# Replacements in a nanobody against glutaredoxin

The target is glutaredoxin from Betaproteobacteria, possibly a single domain of it: MTALPGRHLTLYSRAWCHLCEQMRDALEPLMREFGATLEVIDVDADPALVALYDELVPVLVCEGVELCHYRLDAERVRAALVRPRA

The starting nanobody, numbered sequentially along its chain: QVQLQESGGGLVAAGGSLRLSCAASGNIIRIIEDGWYRQAPGKERELVASIASDGTTTYADSVKGRFTISRDNAKNTVYLAMASLKPEDTAVYYCAAFILRRSRRNPSILIYRMYWGQGTQVTVSS

Co-folded model of the target and the binder:
Amino acid sequence: MTALPGRHLTLYSRAWCHLCEQMRDALEPLMREFGATLEVIDVDADPALVALYDELVPVLVCEGVELCHYRLDAERVRAALVRPRA
Amino acid sequence: QVQLQESGGGLVAAGGSLRLSCAASGNIIRIIEDGWYRQAPGKERELVASIASDGTTTYADSVKGRFTISRDNAKNTVYLAMASLKPEDTAVYYCAAFILRRSRRNPSILIYRMYWGQGTQVTVSS
Repeated sequence: MTALPGRHLTLYSRAWCHLCEQMRDALEPLMREFGATLEVIDVDADPALVALYDELVPVLVCEGVELCHYRLDAERVRAALVRPRA
Repeated sequence: QVQLQESGGGLVAAGGSLRLSCAASGNIIRIIEDGWYRQAPGKERELVASIASDGTTTYADSVKGRFTISRDNAKNTVYLAMASLKPEDTAVYYCAAFILRRSRRNPSILIYRMYWGQGTQVTVSS
């Protein structure tokens, strides 16, 4: 059997953000464990993202649904990573 | 594009040794973890050995004491030294790496993803 398709998470983040670095660090082992893909997006590169997320970063999203912001919620993230993709 | 290229496979007599290499190339910021997996005919792909960026290693029970994973960070290359080979080690061996890279289309996006090589055959004759 070849590798199973992984889940996809998006982290909205910015430079010089201590909470953002902490969430990225906490996510690495989870993404590795589940073979998932994580995209990390710099909100300051897009004014529409600044308008949405400026006071919320870091924000972790799966399939359009926020899993957590500021601090990692490992229980919610694990739950999202084991669910079948819609 | 990230590419993983395995080398070093082949035919070897039981009790012999082989050293597999896997070179990673392309747009890579950091390799977070490297691993070797294998798949014998009719079986599922299984982890053989892994090495994290902090040097932590993991081995399948079936290869402990016989196989050693190591890494040359300067070359982005991971190695699997296989000793005391047995016929049951016969399989296609795949390199895998969990990699942080920058999106080519949108440089403000960073991507963490597992990448796989195409595999190299190891055959151990009795």

All structures here, and all judgments of whether binding rises, falls or holds, are computed rather than measured.

## Valine in place of Leu110

Leu110 lies in the binder's CDR3 loop and has no assignable contacts, because the starting design cannot be placed reliably on the target. Carrying valine here, the binder is predicted to bind worse than the running best, for now the starting design. Its placement stays uncertain, so contacts offer no explanation, and leucine remains.

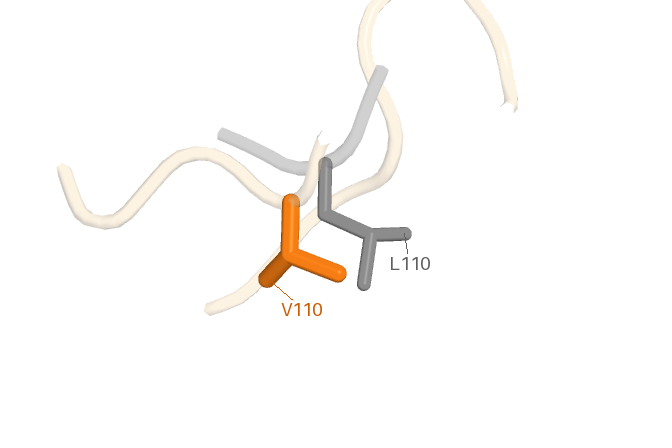
Valine in place of Leu110, with the old binder overlaid on the new pose, the old side chain gray, the new one orange and no target residue (blue in close-ups) near enough to draw. Throughout, dashed lines are the polar contacts of just the one model drawn; the text follows the consensus of the predictions, so the two can differ.

## Asparagine in place of Tyr112

Tyr112, also in CDR3, has no known partners yet. The asparagine variant's engagement with the target likely fades. Neither design settles into a trustworthy pose, so any role for the lost ring is conjecture at this point. Tyrosine stays.

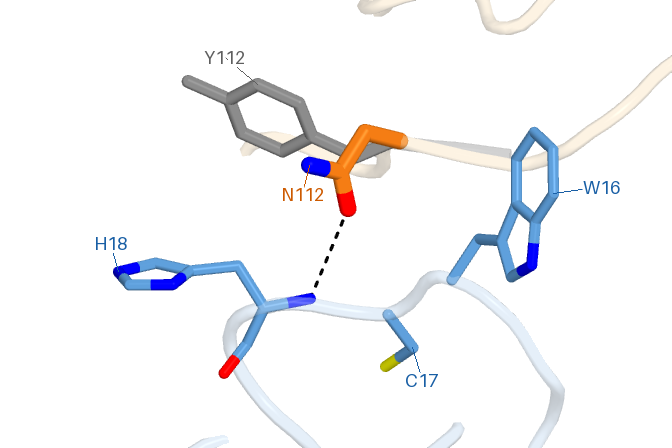
Asparagine in place of Tyr112, with the old binder overlaid on the new pose, near target Trp16, Cys17 and His18.

## Valine in place of Ile111

Between those positions sits Ile111, its contacts likewise undefined. If the binder takes on valine, its engagement will likely be greatly enhanced, and this variant becomes the running best. A credible pose emerges, with Val111 brushing Thr37, Leu38 and Glu39 on a target strand. Such faint contacts do not explain so large a gain.

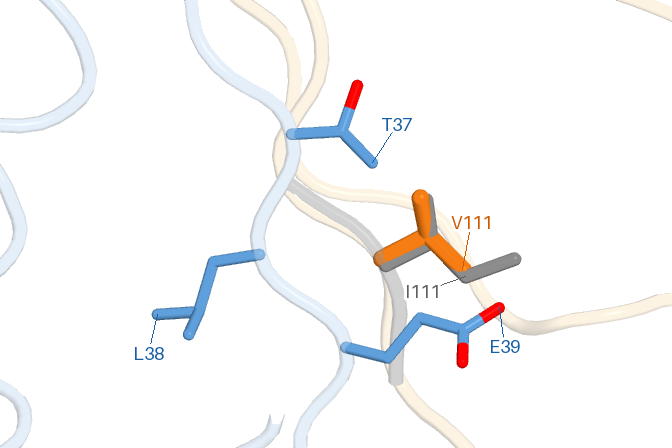
Valine in place of Ile111, beside target Thr37, Leu38 and Glu39.

## Glutamine in place of Tyr112

In this pose, the binder's Tyr112 hydrogen-bonds to target Arg24 and rests against Arg24, Glu28, Leu38 and Val40, while its backbone pairs with that of Leu38. In the glutamine variant, the predicted interaction is greatly weakened, so tyrosine is kept. The pose becomes unreliable. Glutamine can form hydrogen bonds, but probably cannot replace a flat ring spanning the target's helix and strand.

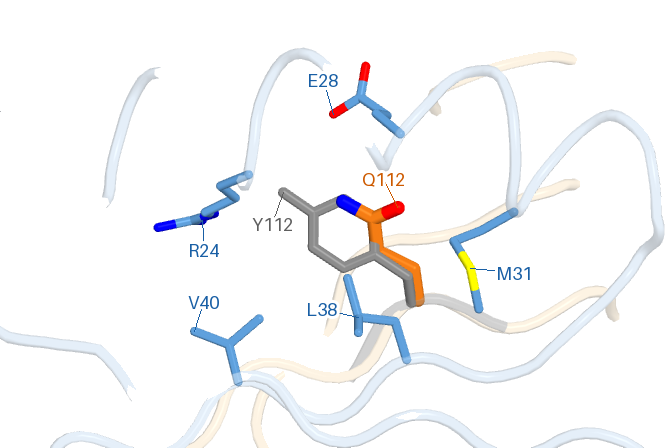
Glutamine in place of Tyr112, overlaid on the earlier pose, with target Arg24, Glu28, Met31, Leu38 and Val40.

## Leucine in place of Val111

The binder's Val111 only skims target Thr37, Leu38 and Glu39. The leucine mutant should bind about as well as the running best. Leucine packs more fully against Thr37 and Glu39, yet extra hydrophobic contact with these polar residues seems to earn little. Valine stays.

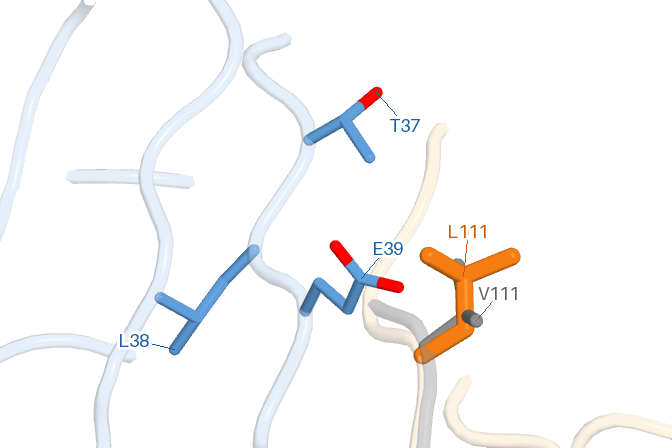
Leucine in place of Val111, beside target Thr37, Leu38 and Glu39.

## Aspartate in place of Met114

Met114 of CDR3 lightly touches target Arg32 and Gly35. Carrying aspartate, the binder is expected to bind worse than the running best, and methionine is retained. The pose changes: Asp114 lies against target Cys17 and His18 and hydrogen-bonds to the His18 backbone. These contacts belong to a different arrangement, so they cannot be read as additions to the old interface.

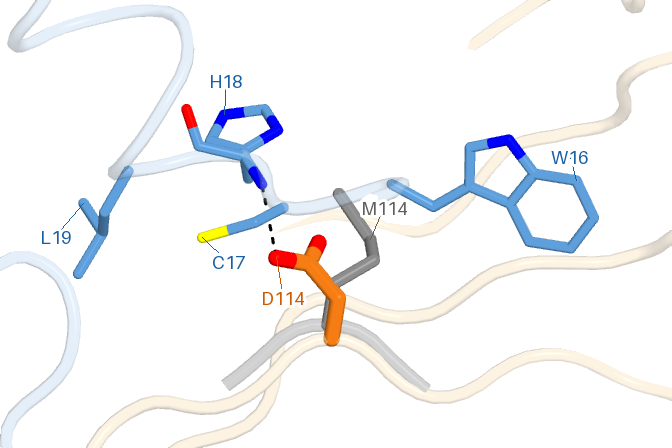
Aspartate in place of Met114, with the old binder overlaid on the new pose, near target Trp16, Cys17, His18 and Leu19.

## Leucine in place of Tyr112

The binder's Tyr112 links Arg24 and Glu28 on the target's helix with Leu38 and Val40 on its strand. The leucine variant's engagement likely fades sharply, and it is set aside. No dependable pose remains. Hydrophobicity alone appears insufficient, since leucine lacks both the ring and the hydroxyl.

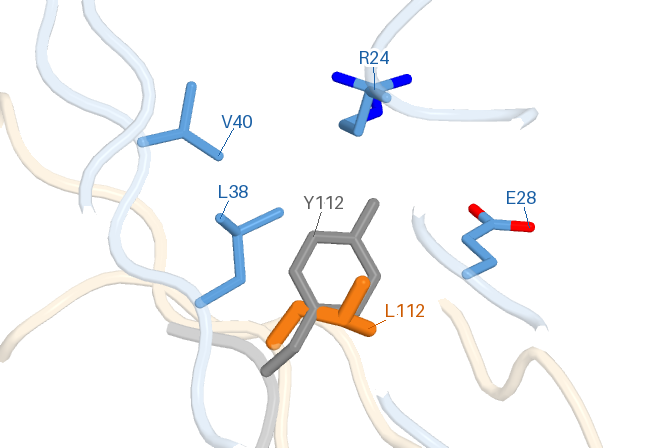
Leucine in place of Tyr112, with target Arg24, Glu28, Leu38 and Val40.

## Glycine in place of Arg113

Arg113 of CDR3 grazes target Ala36 and Thr37. If the binder takes on glycine, its engagement will likely be enhanced, making this the running best. Gly113 keeps only a faint contact with Ala36. The gain may come from shedding a long, charged side chain that had no acidic partner.

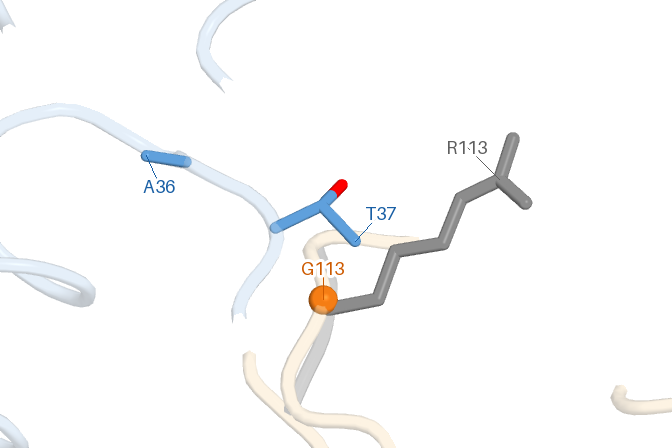
Glycine in place of Arg113, beside target Ala36 and Thr37.

## Arginine in place of Glu33

Glu33, in the binder's CDR1 loop, lies against target Arg32 and forms a salt bridge with it. In the arginine variant, the modelled interaction is much weaker, so glutamate stays. Arg33 still touches Arg32, but attraction has probably turned into repulsion. Elsewhere, the binder's Arg30 loses its salt bridge to target Glu28, its Ile32 leaves Glu28, and its Ser108 loses a backbone hydrogen bond to target Asp42. Binder Phe98 gains contact with Glu28, apparently too little to compensate.

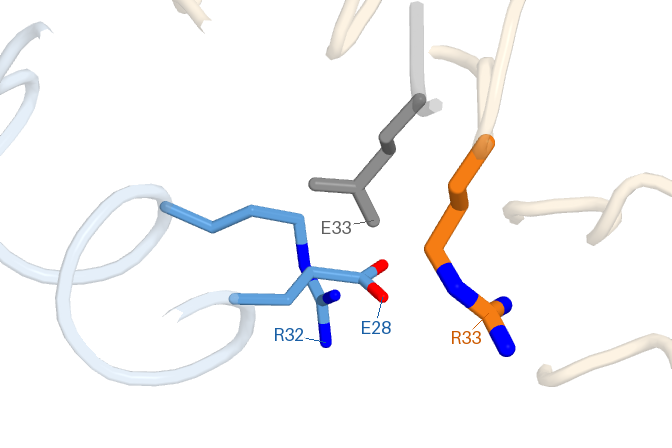
Arginine in place of Glu33, with target Glu28 and Arg32.

## Leucine in place of Tyr112, alongside Gly113

With glycine next to it, the binder's Tyr112 still hydrogen-bonds to target Arg24 and contacts Glu28, Leu38 and Val40. The leucine mutant should bind far less avidly than the running best, and is dropped. The pose again becomes uncertain, suggesting that the need for tyrosine holds with either neighbor.

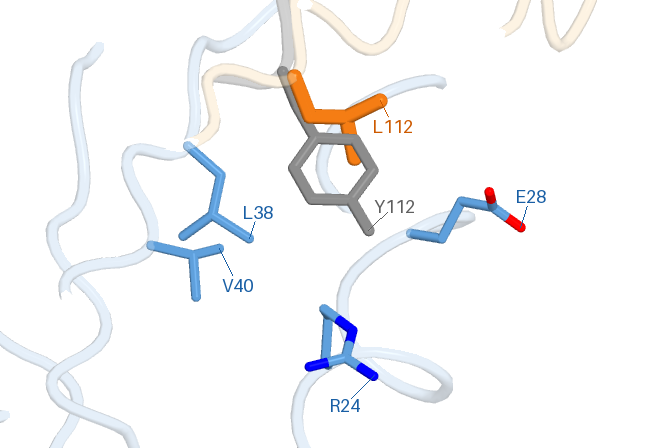
Leucine in place of Tyr112, with target Arg24, Glu28, Leu38 and Val40.

## Leucine in place of Ile109

Ile109 of CDR3 sits against Glu39 and Ile41 on the target's strand. Carrying leucine, the binder is predicted to bind far worse than the running best, so isoleucine remains. The variant cannot be positioned with confidence. These residues are isomers, which points to shape: isoleucine branches at its beta carbon, a feature that favors the extended backbone used in strand pairing.

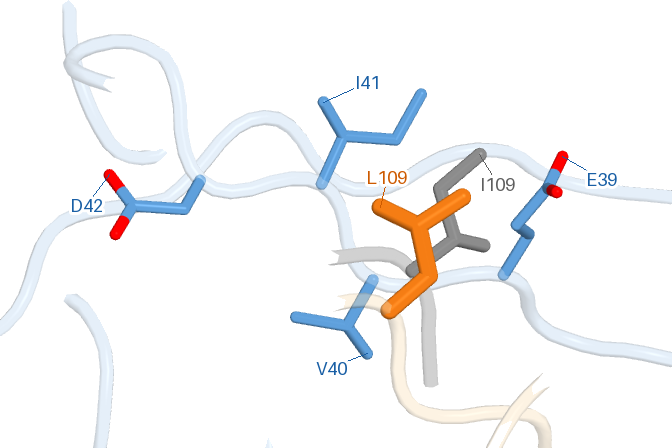
Leucine in place of Ile109, beside target Glu39, Val40, Ile41 and Asp42.

## Glutamine in place of Leu100

Leu100, earlier in CDR3, makes only glancing contact with target Arg24. The glutamine variant's engagement likely drops steeply, and leucine is kept. No reliable pose is found. The small lost contact does not account for this, though leucine might help support the binder's own loop.

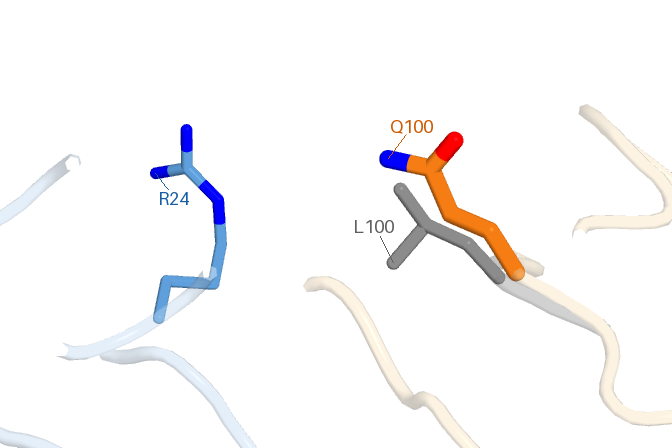
Glutamine in place of Leu100, near target Arg24.

## Phenylalanine in place of Ile32

Ile32 of CDR1 leans on target Glu28. If the binder takes on phenylalanine, its engagement will likely improve, and this variant takes over as the running best. Phe32 also lies on Glu28, while the binder's Arg30 loses its salt bridge to that residue. The broader ring may cover the helix surface well enough to outweigh the loss.

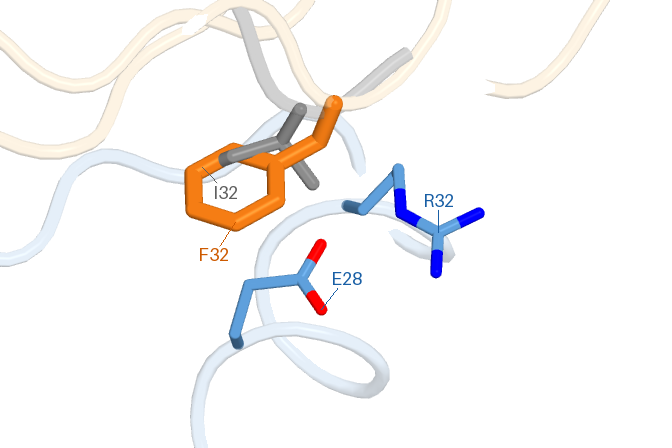
Phenylalanine in place of Ile32, with target Glu28 and Arg32.

## Histidine in place of Ile109

The binder's Ile109 still rests on target Glu39 and Ile41. In the histidine variant, the predicted interaction is weakened, so it is not adopted. His109 keeps both contacts and even adds a hydrogen bond to Glu39. Like leucine, however, it lacks a beta branch, which may matter more.

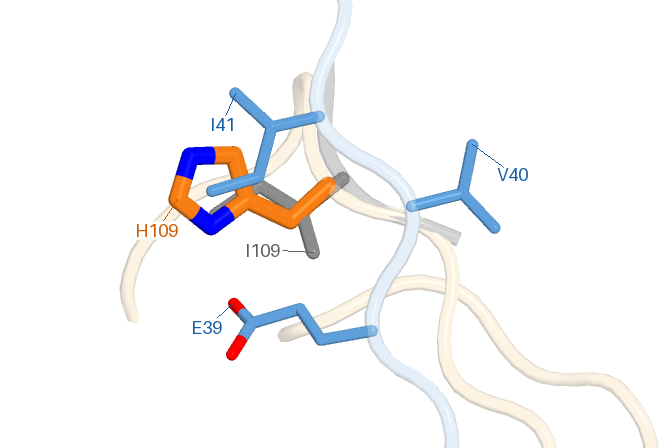
Histidine in place of Ile109, beside target Glu39, Val40 and Ile41.

## Threonine in place of Ile109 and isoleucine in place of Val111

The binder's Ile109 contacts target Glu39 and Ile41, while its Val111 brushes Thr37, Leu38 and Glu39. The double mutant should bind more avidly than the running best, and both replacements are carried forward. Thr109 packs against Glu39 alone, and Ile111 lightly touches Thr37 and Leu38. Threonine keeps the beta branch while offering glutamate a more polar neighbor, but neither replacement can be credited separately. Ile111 is the starting residue, so the earlier benefit of valine apparently depended on context.

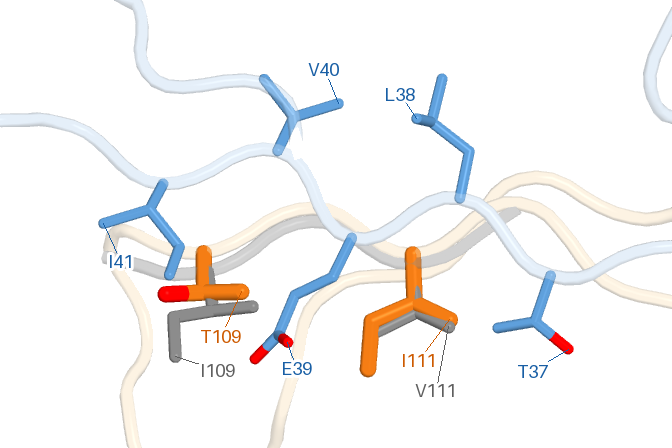
Threonine in place of Ile109 and isoleucine in place of Val111, along target residues Thr37 to Ile41.

## Leucine in place of Phe32 and arginine in place of Gly113

The binder's Phe32 lies on target Glu28, and its Gly113 just reaches Ala36. Carrying leucine and arginine, the binder is expected to bind far worse than the running best, and neither is kept. Leu32 still contacts Glu28, and Arg113 packs against Thr37. The loss fits the earlier preferences for a ring at 32 and against arginine at 113, but cannot be divided between them.

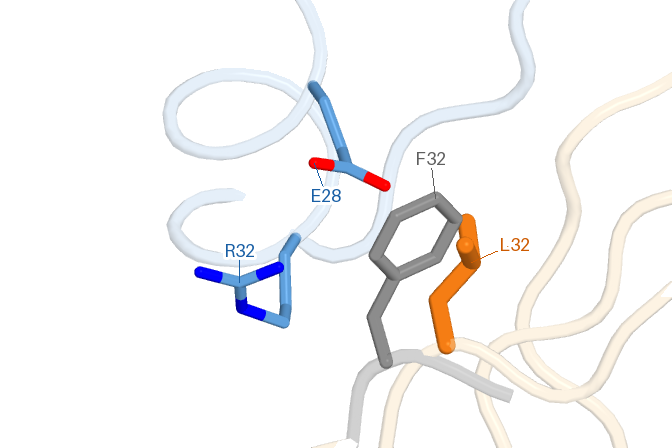
Leucine in place of Phe32, with target Glu28 and Arg32.

## Threonine in place of Gly113

The binder's Gly113 has only its slight contact with target Ala36. The threonine variant's engagement likely remains steady, and glycine stays. Thr113 packs against target Thr37 and hydrogen-bonds to it. A small polar side chain therefore seems acceptable, although its hydrogen bond may merely replace one to water.

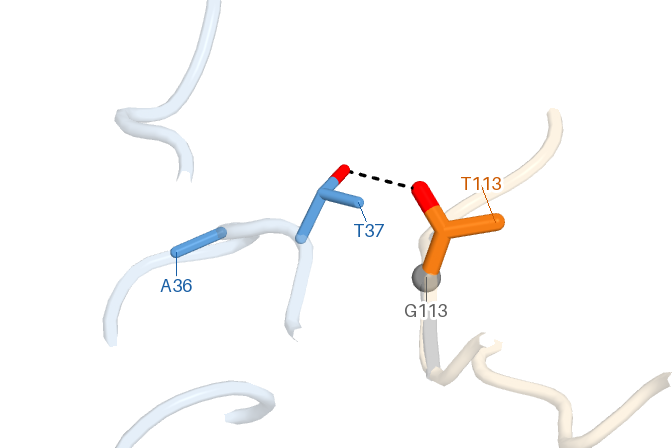
Threonine in place of Gly113, beside target Ala36 and Thr37.

## Tryptophan in place of Tyr112

The binder's Tyr112 remains nestled among target Arg24, Glu28, Leu38 and Val40, hydrogen-bonded to Arg24. If the binder takes on tryptophan, its engagement will likely be severely impaired, so tyrosine is retained. The pose is no longer trustworthy. Aromatic character alone seems insufficient: the double ring may be too bulky, and it has no hydroxyl.

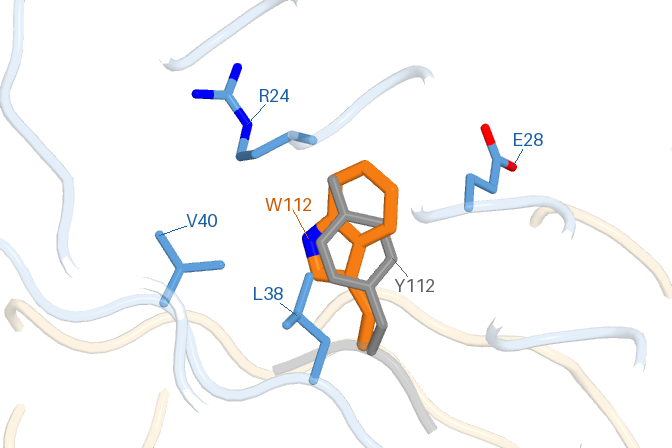
Tryptophan in place of Tyr112, with target Arg24, Glu28, Leu38 and Val40.

## Proline in place of Gly113

The binder's Gly113 skims target Ala36, immediately after the residue whose backbone pairs with target Leu38. In the proline variant, the computed interaction is greatly weakened, and glycine remains. No convincing pose survives. Proline restricts the backbone and lacks an amide hydrogen, either of which could disturb the neighboring pairing.

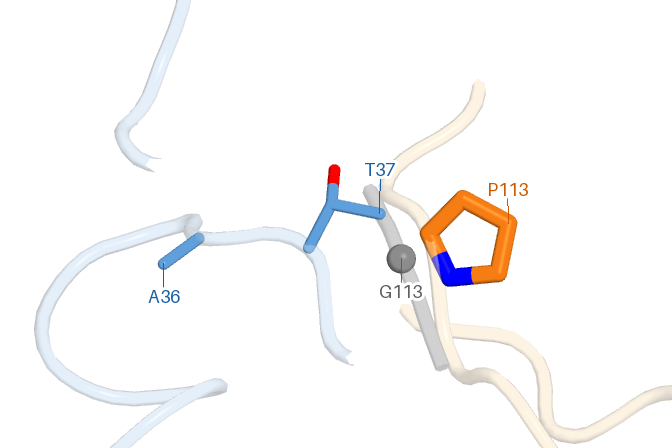
Proline in place of Gly113, overlaid on the earlier pose, beside target Ala36 and Thr37.

## The resulting design

The best design overall is the variant that introduced Thr109 and restored Ile111: QVQLQESGGGLVAAGGSLRLSCAASGNIIRIFEDGWYRQAPGKERELVASIASDGTTTYADSVKGRFTISRDNAKNTVYLAMASLKPEDTAVYYCAAFILRRSRRNPSTLIYGMYWGQGTQVTVSS

It differs from the start by phenylalanine in place of Ile32, threonine in place of Ile109 and glycine in place of Arg113. It is predicted to bind far better than the start, with a confidently modelled interface.

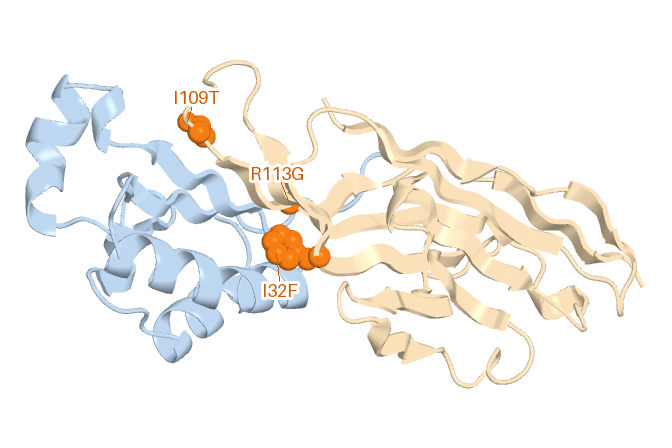
The whole final complex, with the target pale blue, the binder pale orange and the side chains that differ from the start as orange spheres.

## What this target wants from a binder

The predictions favor a binder that engages a target strand and the adjacent helix together. Along the strand, binder Leu110 and Tyr112 form backbone hydrogen bonds with Val40 and Leu38. Tyr112 also reaches Arg24 and Glu28 on the helix, and every replacement tried for it lowers predicted binding.

On the helix, the predictions favor an acidic residue at binder position 33 facing target Arg32, and phenylalanine at binder position 32 over target Glu28. The binder's Phe98 packs against target Met31 and Arg32, though it was never varied.

Within CDR3, they favor a beta-branched residue at 109, an aliphatic one at 111, glycine or threonine at 113, and keeping Leu100, Leu110 and Met114. They disfavor positive charge at 33, leucine or histidine at 109, and arginine or proline at 113. Added contacts alone do not reliably improve predicted binding; shape and charge that suit this arrangement appear to matter more.